Interviewer: The starting design is a nanobody against a response regulator from Geminicoccus.

Target: MVILVAEDDGLTALAIEMALRTDGHEVLGPTGLVEEALQLAQSRTPDLALVDLELADGGDGIQIARQLHRRYEIPLLFTSASAERARAHVDVAIGLLRKPYDPQLVPRVIAFLSRLAHGELVAAVPRPLELFDPPRGVAALA

Nanobody: QVQLVESGGGLVQPGRSLRLSCAASGYVSPFASRAWYRQAPGKQRELVASIENIFRIDYADSVKGRFTISRDNGKNTVYLQMNSLKPEDTAVYYCNVKRTEYWGQGTQVTVSS

A model of the two together, with the target as the first chain:
Amino acid sequence: MVILVAEDDGLTALAIEMALRTDGHEVLGPTGLVEEALQLAQSRTPDLALVDLELADGGDGIQIARQLHRRYEIPLLFTSASAERARAHVDVAIGLLRKPYDPQLVPRVIAFLSRLAHGELVAAVPRPLELFDPPRGVAALA
Amino acid sequence: QVQLVESGGGLVQPGRSLRLSCAASGYVSPFASRAWYRQAPGKQRELVASIENIFRIDYADSVKGRFTISRDNGKNTVYLQMNSLKPEDTAVYYCNVKRTEYWGQGTQVTVSS
């Protein structure tokens, strides 16, 4: 799949990119800049966006998310240390990866979403994923 | 460039079932929002069913419990299973990839005795 990654922490961004590429995904970015994220999405529409809410140096994860949602209707996951911040914007994202999390788990989250997209509803939402409005019969496991 | 083709329409008696298919040619994201609309003669096109945000399914009130939307991303196809059909379900049914200009040509469903 094509995954847009809005993350400006170099080590985190690299770990996510490597995990995704190893699982056969194409990565757009990583980037922490609104204009670059929008240009990447314009030139190649992503299937999913991962958007960090805690971007440094005046980066605006909420701005990126709202523009991607408004312009392209791209499904989007936040990454954030604060569930409260993320839940203030449930209108533009389907869920949250709560920090800290292991970037190696991101491909498993995408695989789970792919199963939901095929109507294969079996078990609970995998960690570290929290869905804001989960399908009926799906629940988080401890 | 995407082309959508609906199929599975026809003439059926009330209470019967039909399954509509919407096959896409070209790339459509497995996470893209997909929808079925219908338009009866002299009426505006109305939303019948949708899959949004990967898994969120919505139905028009008039079809809840009778119609089921589903998709098979391996075949790049969206389905509408229509059970307990009524004469008021008579319309041309269209599929769409939401927030795009990609529409099918439509398939006629006629429910009459």

How does it sit?

Designer: Every structure here is predicted, and every effect comes from comparing computed interfaces, not from measurement. Numbering is sequential along each chain, not an antibody scheme.

In the binder's CDR1, F31 nestles among target M1, D47, L48, L113, S114 and A117, while Y27 and S29 hydrogen-bond to target D47. In CDR2, I54 lies against target P75, I94, L113 and A117, and F55 against target L116, L131 and P135. Salt bridges join binder R56 to target D133, and R99 of CDR3 to target E73. This is the first template, meaning the best design so far.

Interviewer: Compare F31->T + I54->M + R56->M with the template: which is predicted to bind more tightly?

Designer: The template, by far. The mutant has no reliable placement, so its contacts are unknown. It gives up an aromatic ring, a branched hydrophobe and the charge facing target D133, and any of these could matter.

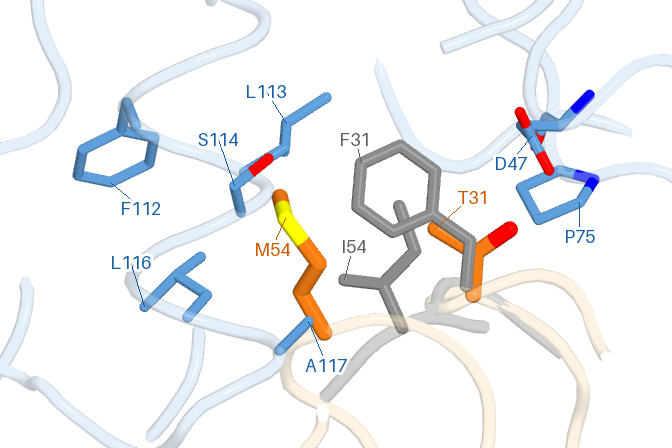
Binder F31->T and I54->M laid onto the template's pose near target D47, P75, L113 and A117, with old side chains gray, new ones orange and target residues blue. Here and below, any dashes link polar atoms that lie close in one sampled model; some don't hold up in repeat predictions, and the text doesn't count them.

Interviewer: Might I54->L + K98->N + R99->K be expected to bind more poorly?

Designer: Yes, poorer binding is expected. Leucine keeps target P75 and L113 but loses I94 and A117. In CDR3, K99 preserves the salt bridge, and position 98 goes from grazing target E73 to grazing Y72. Reduced packing at 54 is a plausible cause, though not isolated here.

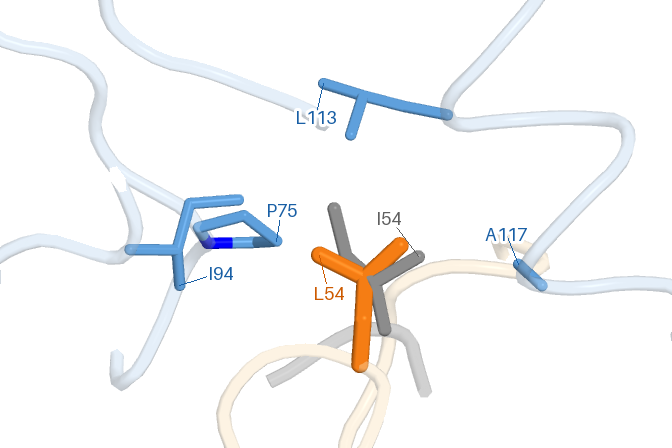
Binder I54->L beside target P75, I94, L113 and A117.

Interviewer: Is predicted binding lower or higher after N53->S + I54->L?

Designer: Lower. Both original CDR2 residues rest on target I94, so changing them may loosen that patch, but the mutant's position is too uncertain to tell.

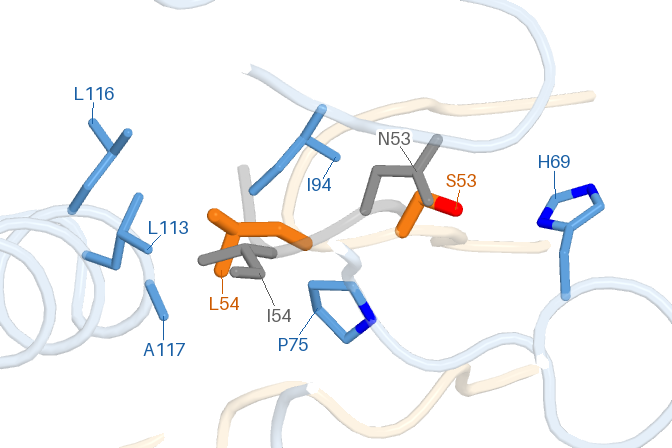
Binder N53->S and I54->L near target H69, P75, I94 and L113.

Interviewer: Pick the word for the modelled binding of S29->Y + R99->T: stronger or weaker?

Designer: Much weaker, and no dependable pose emerges. Tyrosine may be too bulky where serine bonds to target D47, and threonine cannot replace arginine's salt bridge to target E73.

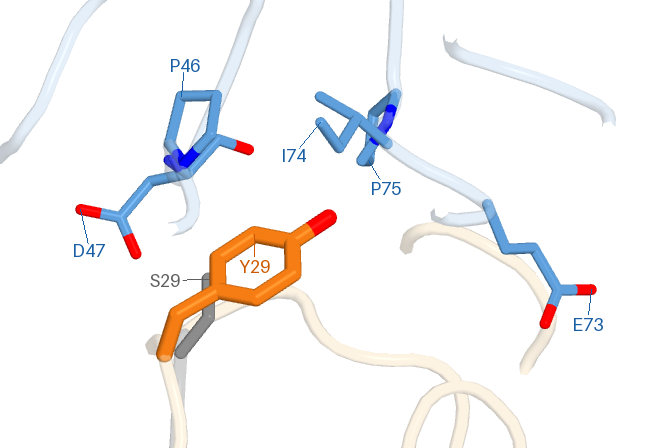
Binder S29->Y laid onto the template's pose near target P46, D47 and E73.

Interviewer: Between I54->L alone and the template, which should bind more tightly?

Designer: The template is predicted to. Leucine holds target L113 and A117 but lets go of P75 and I94. Binder F31 picks up target P75, while binder E52 comes near the similarly negative target E73. Leucine matches isoleucine in size, so its different branching probably fits less well in this setting.

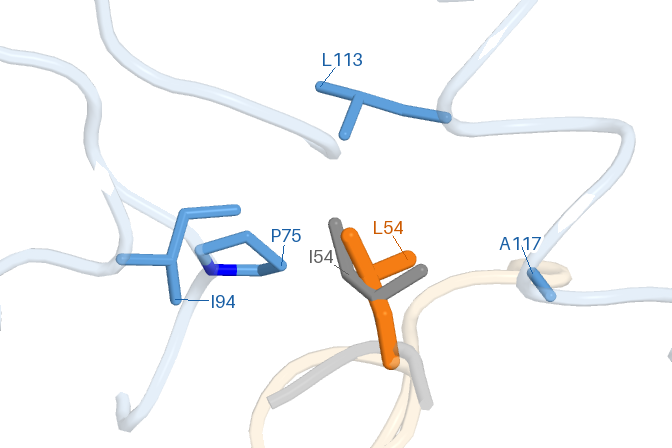
Binder I54->L among target P75, I94, L113 and A117.

Interviewer: Would you expect poorer binding from F31->L + N53->H?

Designer: Yes, that is the prediction. Leucine offers less surface than the ring it replaces, and histidine brings more bulk where asparagine meets target I94. Without a trustworthy pose, neither can be singled out.

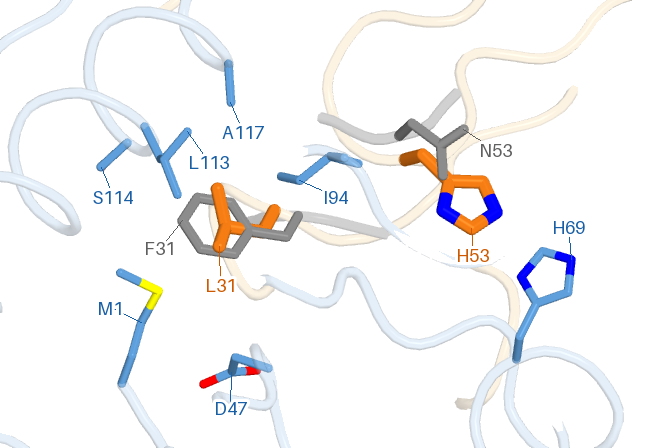
Binder F31->L and N53->H near target M1, D47, I94 and L113.

Interviewer: Does computed binding go down or up with F31->I + F55->D + R56->Q?

Designer: Down, and the docking is unresolved. Aspartate puts a charge where phenylalanine meets target L116, L131 and P135, which seems unfavorable, but the ring at 31 and the salt bridge at 56 disappear too.

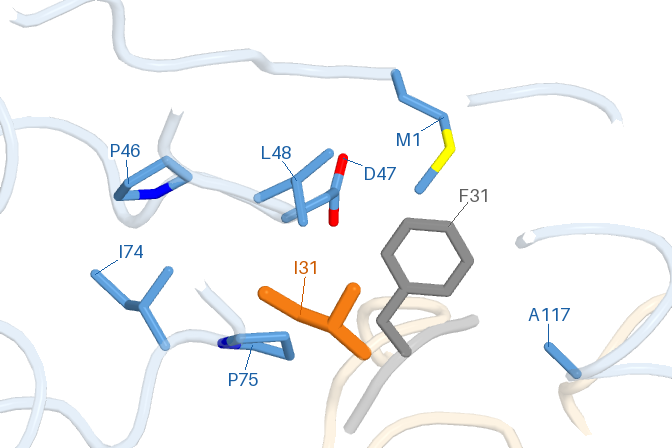
Binder F31->I laid onto the template's pose near target M1, D47, L48 and A117.

Interviewer: Stronger or weaker: what is predicted for N53->D + F55->Y + T100->E?

Designer: Neither; about equal, so the template stays. Tyrosine keeps phenylalanine's contacts, adds target P134 and hydrogen-bonds to the backbone of target D133. Binder 53 still rests on target I94, though I54 leaves it, and CDR3 position 100 makes no lasting contact either way. Gains and losses may cancel.

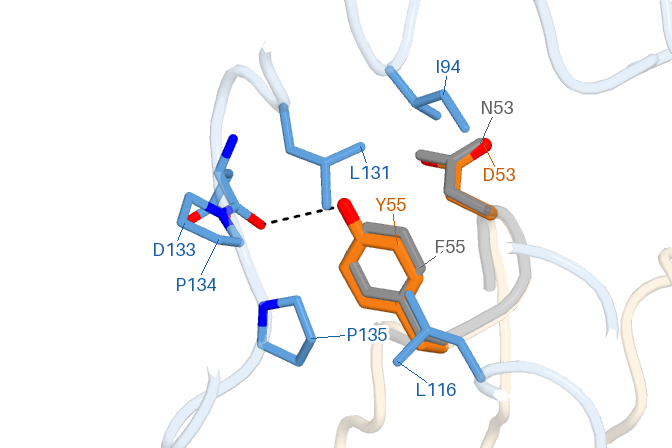
Binder F55->Y and N53->D near target I94, L116, D133 and P135.

Interviewer: Set I54->S against the template: which is the tighter binder in the predictions?

Designer: The template, by a wide margin. The mutant cannot be placed with confidence. Small, polar serine presumably cannot cover the hydrophobic patch of target P75, I94, L113 and A117 as isoleucine does.

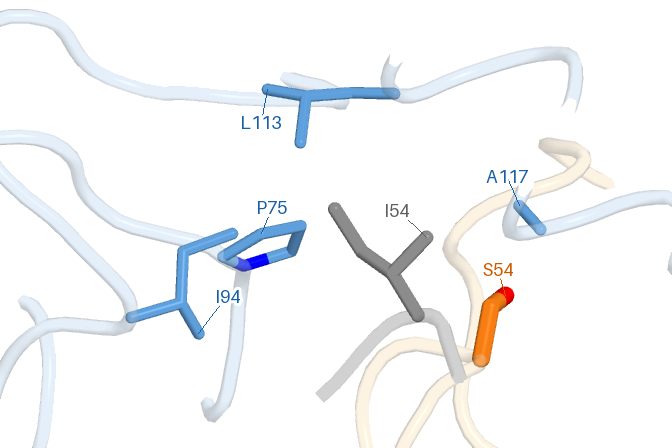
Binder I54->S beside target P75, I94, L113 and A117.

Interviewer: Might E52->I + N53->S + F55->Y be expected to bind more poorly?

Designer: No; it is predicted to bind better, and becomes the template. In CDR2, E52 has no stable contact, whereas isoleucine lies against target E73, plausibly adding packing while removing repulsion. S53 only brushes the target. Y55 trades target L131 for P134 and bonds to the backbone of target F132. Binder K98 gains a salt bridge to target E73, though binder Y27 and R71 lose hydrogen bonds. The credit belongs to the set.

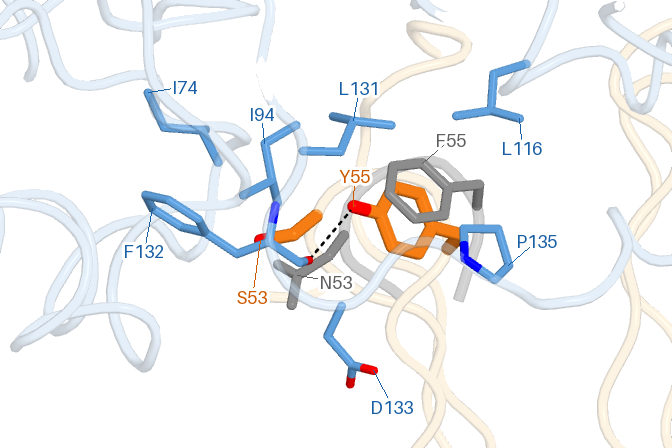
Binder F55->Y and N53->S near target I94, L116, F132 and P135.

Interviewer: On that template, is modelled binding lower or higher after F31->L + S33->R?

Designer: Essentially the same, so neither is kept. Leucine retains only target M1, L48 and L113. At CDR1 position 33, a hydrogen bond to the backbone of target E73 becomes a salt bridge, while binder K98 switches to target D47. The new charge pairing may offset the thinner packing.

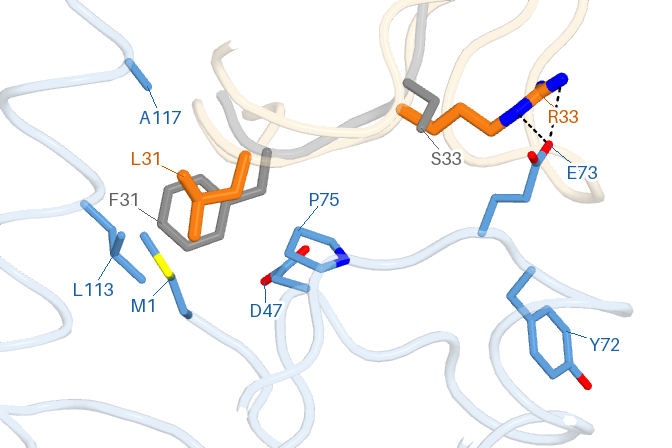
Binder F31->L and S33->R near target M1, D47, E73 and L113.

Interviewer: Which word fits the expected binding of S53->G + I54->L + K98->G: stronger or weaker?

Designer: Weaker. G53 skims the same residues as serine, but L54 loses target P75 and L116, and G98 gives up the salt bridge to target E73. The glycines may also make the loops floppier.

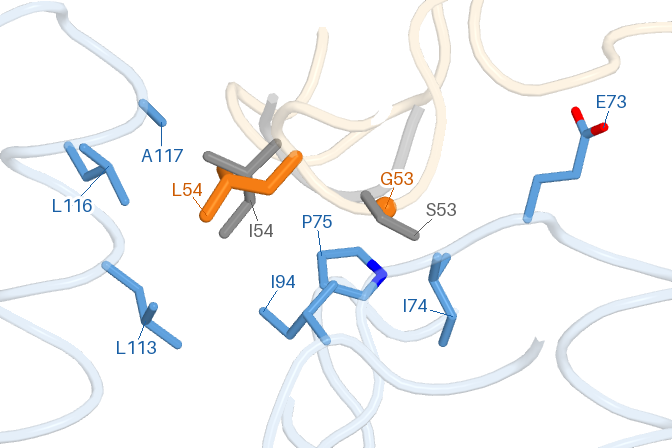
Binder I54->L and S53->G near target E73, P75, L113 and L116.

Interviewer: Compare P30->R + S53->G + I54->Y with the template: which is computed to bind more tightly?

Designer: The template, by a lot, and the mutant finds no convincing pose. In CDR1, P30 touches target M1 and H118 and may brace its loop. Tyrosine could also be too large for the space at 54, but these effects cannot be separated.

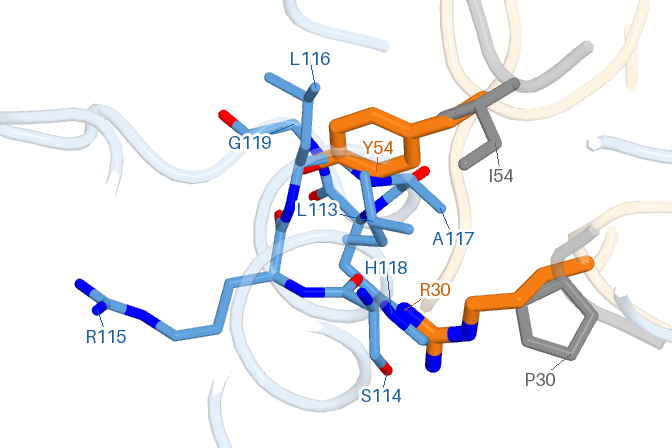
Binder I54->Y and P30->R laid onto the template's pose near target L113, L116, A117 and H118.

Interviewer: Should we expect F31->G to bind more poorly?

Designer: Yes, far poorer binding is expected. The template's ring spans target M1, D47, L48, P75, L113, S114 and A117. Glycine has no side chain to offer, and the binder's placement becomes uncertain, suggesting that F31 is an anchor.

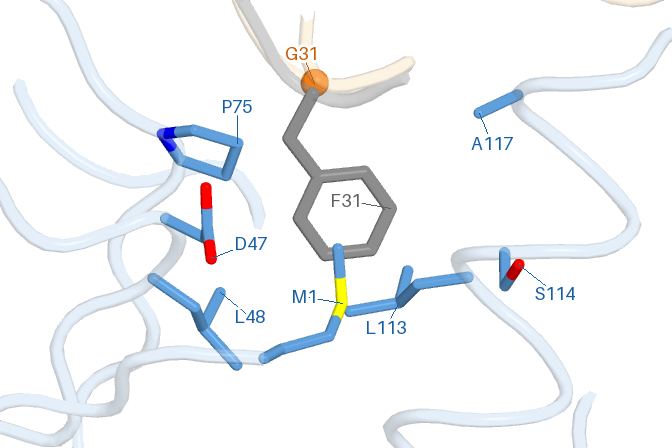
Binder F31->G laid onto the template's pose near target M1, L48, P75 and L113.

Interviewer: Is predicted binding lower or higher after I54->L + K98->R?

Designer: Higher, and both carry forward. The contacts do not explain it well. Leucine keeps target P75, L113 and A117 but loses L116, and arginine merely grazes target T45 in place of lysine's salt bridge to E73. Binder S33 does gain a hydrogen bond to target E73. Since I54->L alone hurts the starting design, its effect may depend on its surroundings, or R98 may outweigh it.

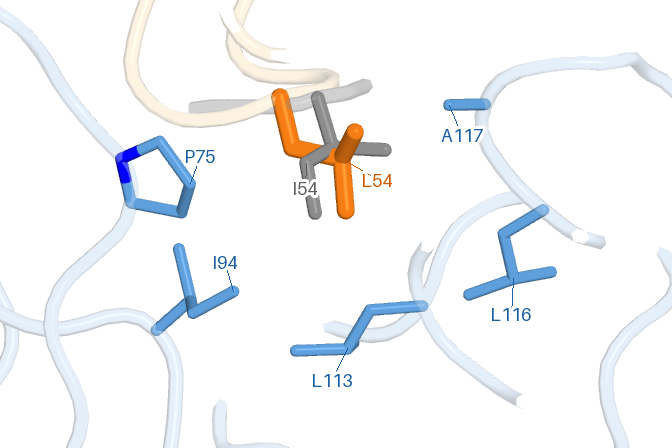
Binder I54->L beside target P75, I94, L113, L116 and A117.

Interviewer: Pick the word for the predicted binding of I52->Y: stronger or weaker?

Designer: Stronger, and it is kept. Tyrosine stays against target E73 and also reaches H69, probably thanks to its longer, flat side chain. Binder L54 now meets target I94, and binder Y55 and R56 engage target D133 through packing and a salt bridge, respectively. Although binder R99 loses its packing on target E73, CDR2 seems better seated.

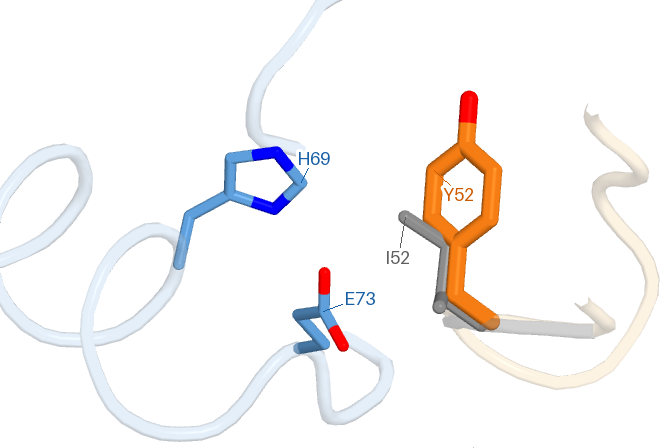
Binder I52->Y beside target H69 and E73.

Interviewer: Which design is best overall?

Designer: The one carrying E52->Y + N53->S + I54->L + F55->Y + K98->R. It is predicted to bind far better than the start, with a confidently modelled interface.

Its sequence: QVQLVESGGGLVQPGRSLRLSCAASGYVSPFASRAWYRQAPGKQRELVASIYSLYRIDYADSVKGRFTISRDNGKNTVYLQMNSLKPEDTAVYYCNVRRTEYWGQGTQVTVSS

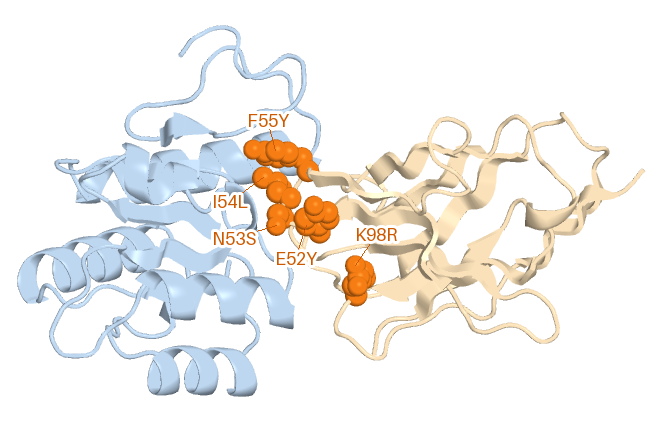
The final complex, with the target pale blue, the binder pale orange and side chains that differ from the start as orange spheres.

Interviewer: So what does this target want from a binder?

Designer: The predictions favor a hydrophobic center over target P75, L113 and A117. That means a large nonpolar residue at binder 31, with phenylalanine the best supported, and a branched aliphatic one at 54, isoleucine or leucine depending on context. Beside them, they favor tyrosine at 52 against target H69 and E73, and an aromatic ring at 55 against target L116 and P135.

Around that center, they favor partners for the target's acids. In the final model, binder S29 bonds to target D47, and binder R56 pairs with target D133. Target E73 takes salt bridges from binder R98 and R99, plus hydrogen bonds from binder S33 and the backbone of S53.

The clearest things to avoid are glycine at 31 and serine at 54. Bulk at 29 or 54, an acid at 55 and loss of the positive charges at 56, 98 or 99 also look unfavorable, though that evidence comes only from combined substitutions.